The binder covers a surface of a betaproteobacterial sirohydrochlorin cobaltochelatase where helices and neighboring loops present aromatic and aliphatic side chains, bordered by charged ones.

Target sequence: MKTRAIVLFAHGARDPRWAEPFNKITERLQSVLIDEEVRLCFLELMKPSLTDTVADIAYLGFKEITIVPLFMAQGGHLREDLPKILAQLREHHPEVKFHQTSAIGDAPELLDAIAQWVINTTRS

Starting minibinder, 94 residues: SLSQEQGEALVEALWIYAGEVAAEEEEEGGEDTEEDMDEFEREMYEAIRRFWRARDRLSDDDNEEFNRILEEFFRESMRIIERFRRRMRERRRR

Predicted complex (target, then binder):
């Protein structure tokens, strides 16, 4: 039975179609990570929220939640605010172990892809 | 060399970045930004939709065409983002 969840966390936007590229990521992960619960949630403007998603997952009895911020920049407000949000989540769900990945902008694999793109684009 | 999987990851990364740009500019732009925000979101959605439709028609080993549609997506998206940032800056100068 699944006991671990992965929560993709994005900003959100006014147009509900904005979620479609994130849904594409989520579906790809669900097809590969068959033993884990994969969810997509948003900081604002779109549902579900991070808080509601975590509450639902905790209610279902999951013991581990990994939060994956789909953010490029380590912007000041997100960098300062996310630890506070996680602290509140830990307080409200003491039986759940929370992990957080770095933001995608810090991922070595993404940096490698960017470097390859630059090399590829500047060749003639 | 850039794999198609890496290229697709870069497309999603640019999408994520575009969302952050929109959020930043809305916060700094104040009132009366809704029309510019709606137009930006529509244009970005059209750009990424165009990329994925073209990608879906490609075979997995057509790397030359994949790189072409990837470059087109980035060029179009950056133009949209730059225009949006310029329009929002001009609003703040009012």
């Amino acid at each position: 039975m699944k006991t671990r969840a992965i929560v993709l966390f994005a900003h959100g936007a006014r147009d509900p179609r904005w979620a479609e590229p994130f849904n594409k990521i989520t579906e790809r992960l669900q097809s590969v990570l068959i033993d884990e619960e994969v969810r997509l949630c948003f900081l604002e403007l779109m549902k579900p929220s991070l808080t509601d998603t975590v509450a639902d997952i905790a209610y279902l009895g999951f013991k581990e939640i990994t939060i994956v911020p789909l953010f490029m920049a380590q912007g000041g407000h997100l960098r300062e605010d996310l630890p506070k949000i996680l602290a509140q989540l830990r307080e409200h769900h003491p039986e759940v172990k929370f992990h957080q990945t770095s933001a995608i902008g810090d991922a070595p694999e993404l940096l490698d892809a960017i470097a390859q793109w630059v090399i590829n684009t500047t060749r003639s | 060399s850039l794999s198609q999987e890496q290229g697709e990851a870069l497309v999603e990364a640019l999408w994520i970045y575009a969302g952050e740009v929109a959020a930043e500019e809305e916060e700094e732009g104040g009132e009366d930004t809704e029309e510019d925000m709606d137009e930006f979101e529509r244009e970005m959605y059209e750009a990424i939709r165009r990329f994925w439709r073209a990608r879906d028609r490609l075979s997995d080993d057509d790397n030359e065409e994949f790189n072409r549609i990837l470059e087109e997506f980035f060029r179009e998206s950056m133009r949209i983002i730059e225009r949006f940032r310029r329009r929002m800056r001009e609003r703040r100068r009012r």

Binder helix 1 lies across target W18, F22 and the L70–A73 loop. Helix 2 follows the target from R14 to K24, and helix 3 reaches target W117. All structures and binding effects here are computed, and none has been checked by experiment. Each mutant makes two swaps in the parent sequence, the best binder so far, and replaces it only if predicted to be better.

## Mutant 1

The predicted interface for E41→Y + W52→E is likely worse than that of the parent sequence. On helix 2, tyrosine loses the glutamate's hydrogen bonds to the backbone of target R14 and D15, while E52 only grazes target K24, where tryptophan packs. Either loss could matter.

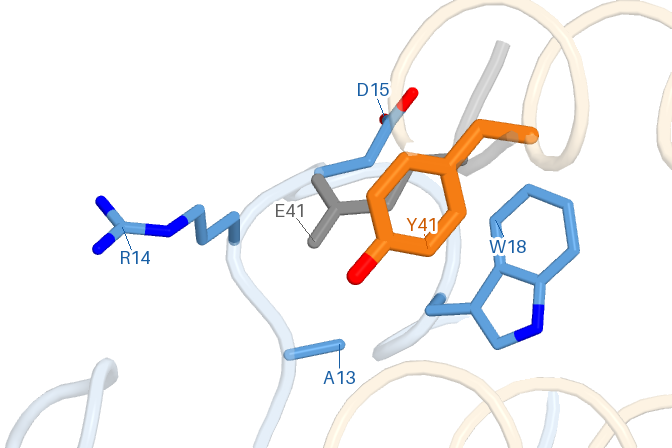
E41→Y beside target A13, R14, D15 and W18, with the old side chain gray, the new one orange and target residues blue. Dashes in these pictures mark polar contacts in a single prediction; only those that persist from model to model count as bonds in the text.

## Mutant 2

With L2→M + E34→Y, the binder is predicted to grip the target less well. In the parent, L2 rests against target A113, Q116 and W117, and E34 forms a salt bridge with target R14. Tyrosine cannot supply that charge, a possible cause, although the mutant has no reliable pose.

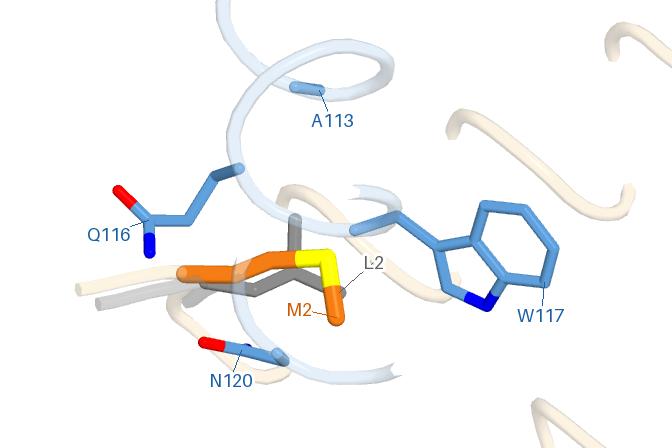
L2→M near target A113, Q116, W117 and N120.

## Mutant 3

The E20→R + L70→K mutant is expected to lose much of its affinity, and its placement is uncertain. Binder E20 accepts backbone hydrogen bonds from target M72 and A73, which arginine's side chain cannot do. Lysine also puts a charge where binder L70 meets target W117.

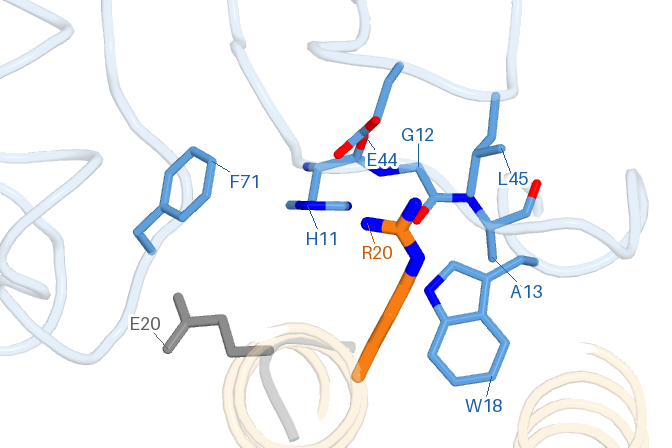
E20→R laid onto the earlier pose, near target H11, W18, E44 and F71.

## Mutant 4

Predicted binding with E20→F + E26→R goes down sharply, and no dependable pose emerges. Binder E26 only brushes target R14, so suspicion falls on phenylalanine, which cannot hydrogen-bond to the target's M72–A73 backbone.

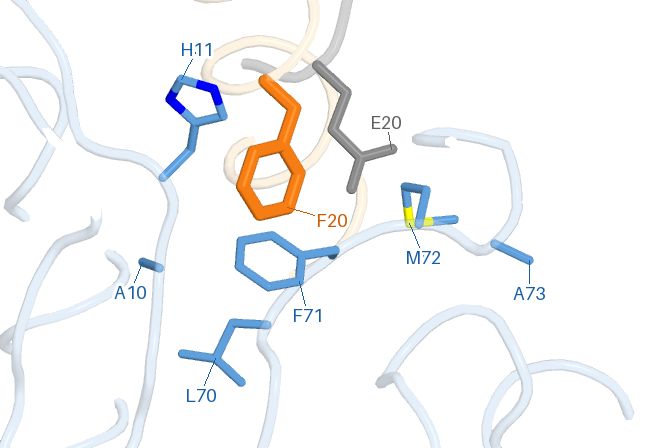
E20→F beside target H11, F71, M72 and A73.

## Mutant 5

With S1→L + I16→S in place, modeled engagement is far worse than the parent's, with no settled pose. Binder I16 nestles among target F22, L70, F71 and M72, and a small polar serine probably leaves that hydrophobic patch unfilled. S1 bonds to target Q116 through its backbone, which leucine also has.

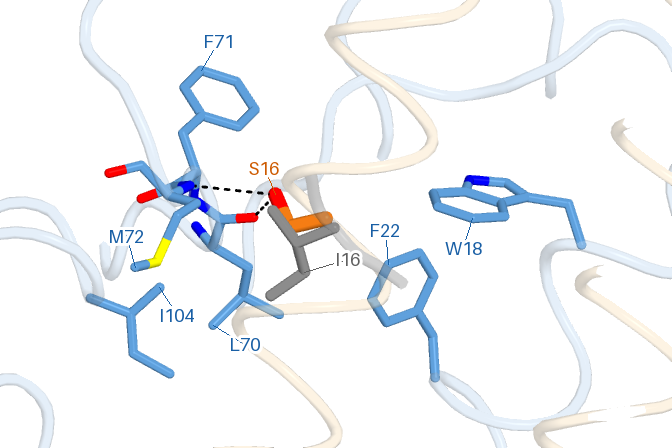
I16→S among target F22, L70, F71 and M72.

## Mutant 6

For E34→P + E41→M, the predicted strength of binding shrinks greatly. The mutant cannot be placed reliably, but it removes both carboxylates that hold target R14 and D15. Proline may also distort helix 2.

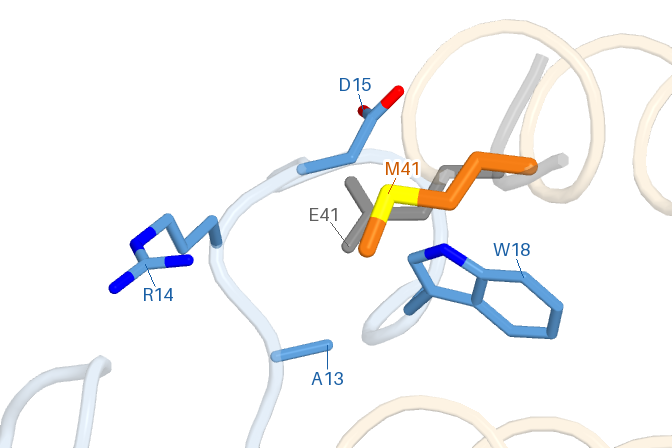
E41→M beside target A13, R14, D15 and W18.

## Mutant 7

The modeled interface for Y17→F + E71→P is likely far worse than the parent's, and its geometry is uncertain. Binder Y17 only skims target M72, as E71 does target W117 and T121, so contacts explain little. Proline may instead disrupt helix 3.

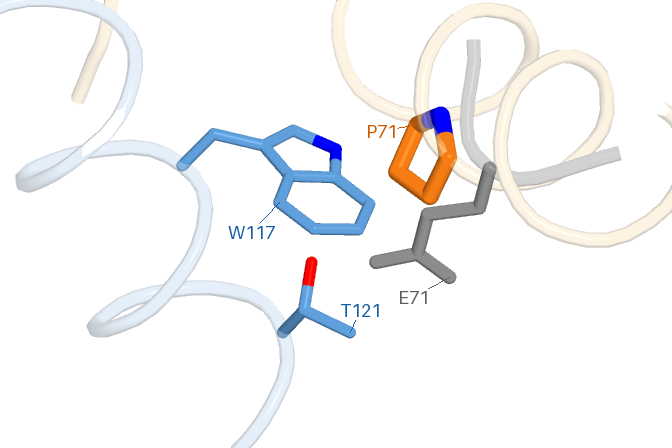
E71→P near target W117 and T121.

## Mutant 8

With A13→I + W52→E, the predicted grip is far weaker, with no trustworthy pose. Binder A13 fits against target M72 and L110, where a β-branched side chain may sit poorly. The tryptophan covering target K24 is also gone again, so neither swap takes sole blame.

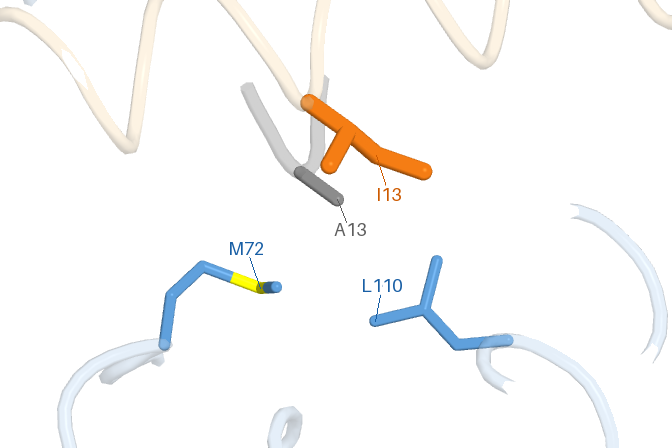
A13→I beside target M72 and L110.

## Mutant 9

The M37→D + Y45→K mutant is expected to lose affinity heavily, and its pose is unresolved. Binder M37 hardly reaches target R14, whereas Y45 lies against target R17 and E20 and hydrogen-bonds to the latter. Losing that ring and bringing a positive charge near the arginine may both hurt.

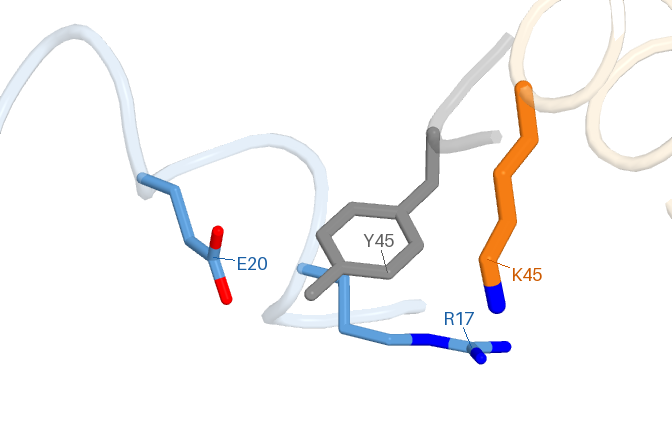
Y45→K beside target R17 and E20.

## Mutant 10

Predicted binding with E20→D + E34→D goes up, and both swaps carry forward. Each shortens a side chain while keeping its charge. D20 retains the backbone hydrogen bond to target M72, though not to A73, and D34 retains the salt bridge to target R14. These contacts suggest why the swaps are tolerated but do not explain the gain.

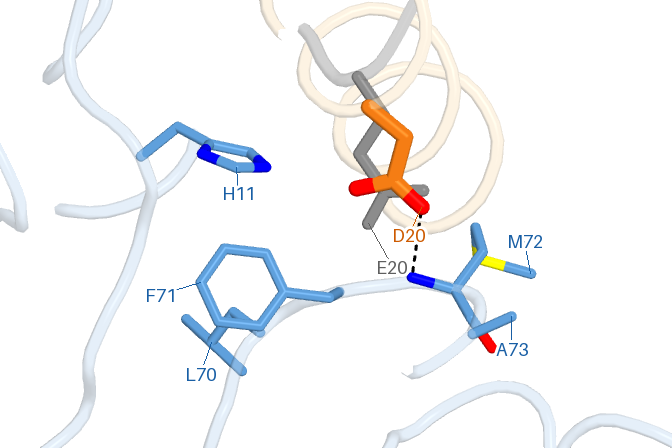
E20→D beside target H11, F71, M72 and A73.

## Mutant 11

With E12→L + E41→A in place, the target is predicted to be engaged better, and both swaps enter the parent sequence. Binder E12 touches target P21 and I25, while L12 meets F22 and I25, a plausibly better match for nonpolar surroundings. A41 still touches target D15 and W18 but gives up the backbone hydrogen bonds, so leucine may be masking a cost.

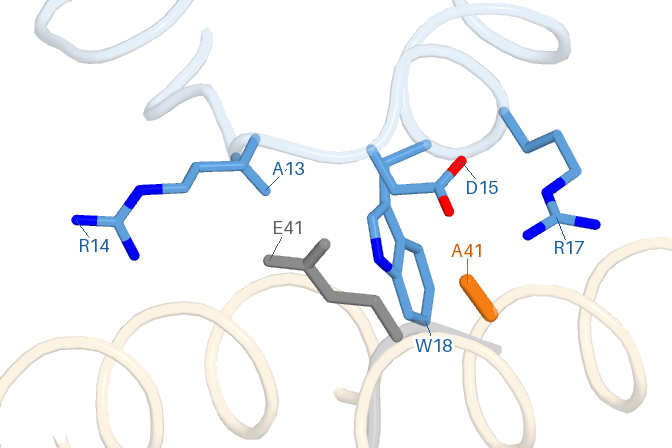
E41→A near target R14, D15 and W18.

## Mutant 12

For S1→Y + R42→M, computed binding strength shrinks. Before and after, position 1 only grazes target Q116 and N120, and position 42 target R17. The contacts do not account for the decline.

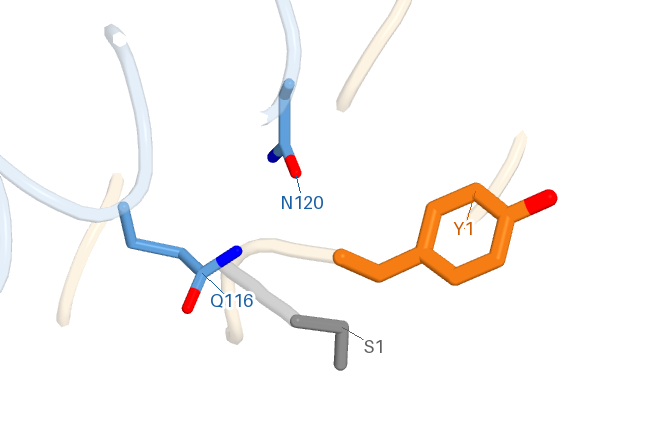
S1→Y near target Q116 and N120.

## Mutant 13

The predicted interface for A13→L + A22→V is likely on a par with the parent's, so neither swap is kept. L13 adds target I114 to its contacts with M72 and L110, and V22 stays against target W18. Position 13 evidently has room for leucine, though the pair brings no net benefit.

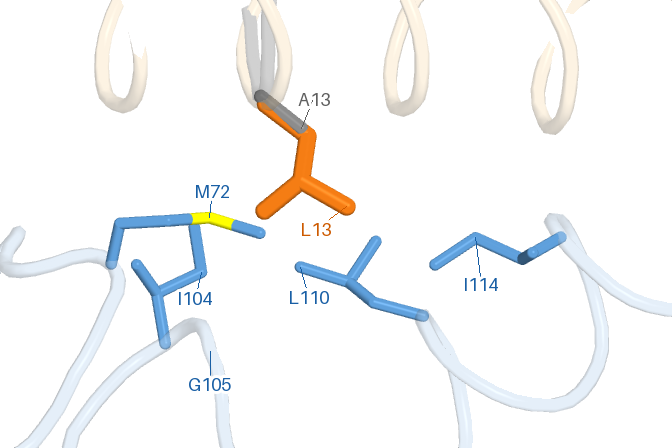
A13→L among target M72, L110 and I114.

## Mutant 14

With A22→M + F74→L, the binder is predicted to grip better, and both swaps are kept. M22 holds alanine's contact with target W18, while L74 settles against target W117, which the parent's phenylalanine scarcely reaches. These flexible nonpolar side chains may fit the two indole rings better. Binder D20 also regains a backbone hydrogen bond to target M72.

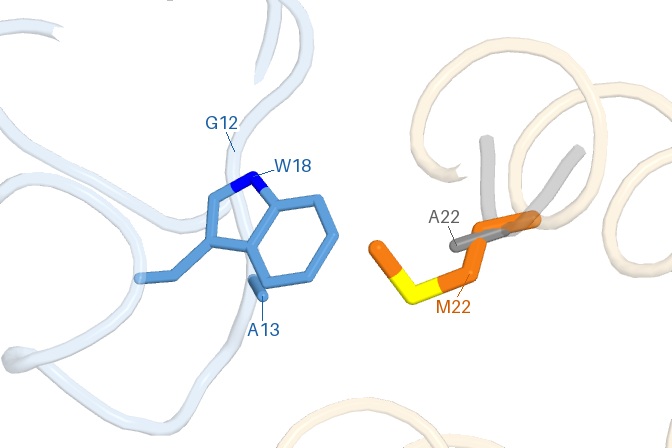
A22→M near target G12, A13 and W18, with the old binder laid onto the new pose.

## Mutant 15

The D38→E + R42→E mutant is expected to lose a great deal of affinity. Binder D38 forms a salt bridge with target R14, which the longer E38 fails to hold. E42 gains a bridge to target R17 but sits close to target D15. The lost pairing and the repulsion between acids probably outweigh the new bridge.

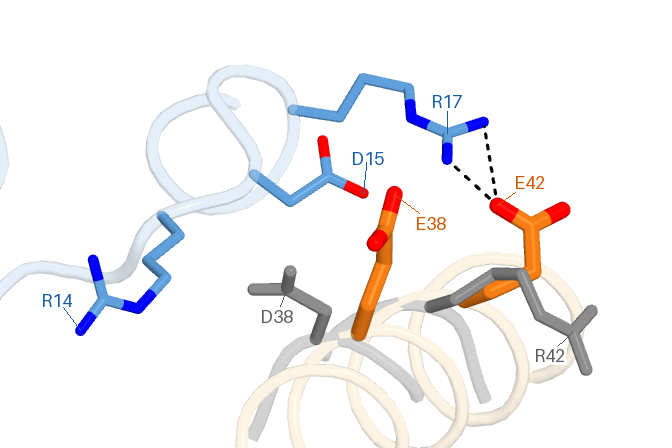
D38→E + R42→E near target R14, D15 and R17.

## Mutant 16

Predicted binding with S1→H + I16→W drops steeply, leaving no credible pose. Binder S1 makes little contact, but I16 is surrounded by target F22, L70, F71, M72 and I104. Together with the serine mutant, this suggests a site that needs a nonpolar side chain of moderate size.

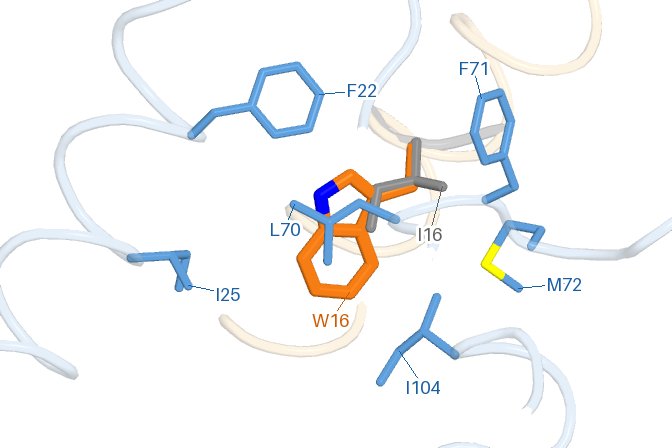
I16→W among target F22, L70, F71, M72 and I104.

## Mutant 17

With A41→E + F66→Y in place, modeled engagement improves on the parent's, and both swaps carry forward. Alanine touches only target W18, whereas the restored glutamate also contacts target A13, R14 and D15 and recovers both backbone hydrogen bonds, despite the nearby charge of D15. Position 66 has no lasting target contact either way, so E41 is the likelier contributor, though it is not tested alone.

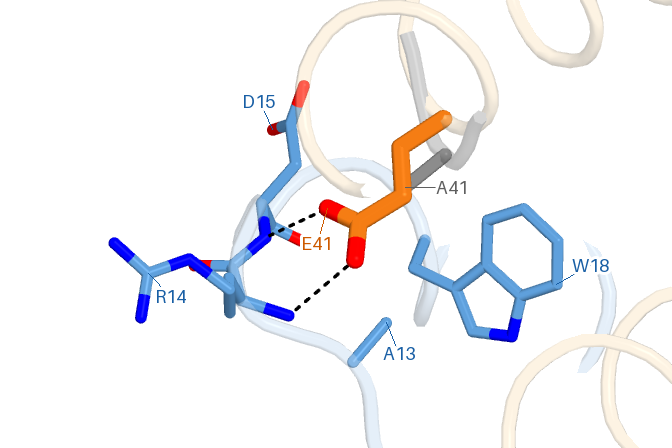
A41→E beside target A13, R14, D15 and W18.

## Mutant 18

For M37→I + E71→T, predicted binding strength persists about unchanged, and the parent stands. I37 only brushes target R14, where methionine makes no steady contact. T71 packs less than glutamate but keeps the hydrogen bond to target W117, which may be enough.

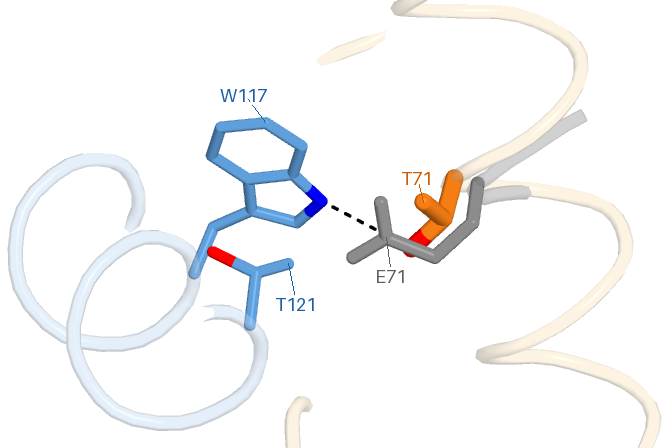
E71→T near target W117 and T121.

## Mutant 19

The modeled interface for G19→M + D36→E is likely about equal to the parent's, and neither swap is adopted. Binder G19 hardly meets target W18, while methionine reaches target H11, G12, W18 and F22. Position 36 stays off the interface. The contacts leave it unclear why the added packing brings no gain.

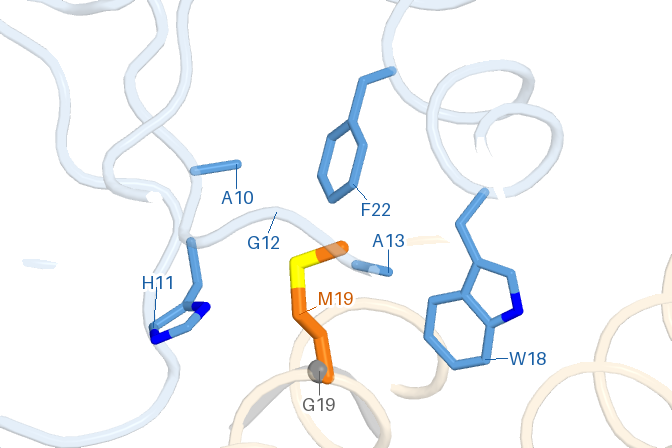
G19→M among target H11, G12, W18 and F22.

## The resulting design

The best design is mutant 17, predicted to bind far better than the start. It carries E12→L + E20→D + A22→M + E34→D + F66→Y + F74→L, with position 41 back at glutamate.

Final sequence: SLSQEQGEALVLALWIYAGDVMAEEEEEGGEDTDEDMDEFEREMYEAIRRFWRARDRLSDDDNEEYNRILEEFLRESMRIIERFRRRMRERRRR

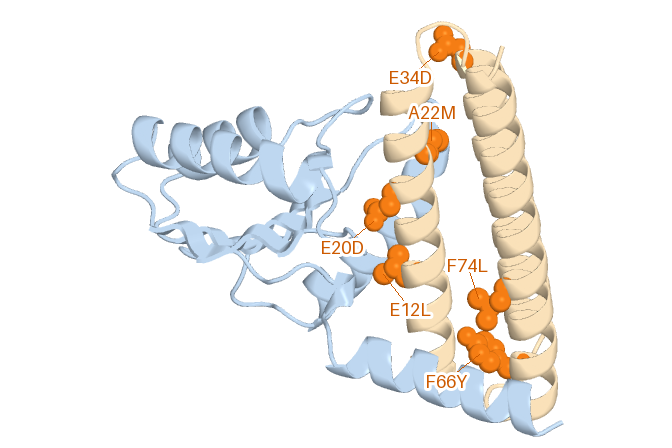
The final complex, with the target pale blue, the binder pale orange and side chains that differ from the start as orange spheres.

The predictions favor a nonpolar face on binder helix 1, with I16 in the patch around target F22 and M72, L12 against target F22 and I25, and W15 and M22 on target W18. On helix 3, they favor L74 and a hydrogen-bonding side chain at 71 beside target W117.

At the target's loops, the favored binder side chains are acids: D20 for the M72–A73 backbone, E41 for the R14–D15 backbone, and D34 and D38 for the charge of R14. The aromatic binder residues Y45 and W52 cover the target helix from R17 to K24.

Because the swaps come in pairs, each preference is an inference. Within that limit, the predictions argue against serine or tryptophan at binder position 16, arginine or phenylalanine at 20, charged replacements at 45 and 52, glutamates at 38 and 42 together, and proline within the helices. Extra bulk at 13 or 19 can add contacts without any predicted gain in binding.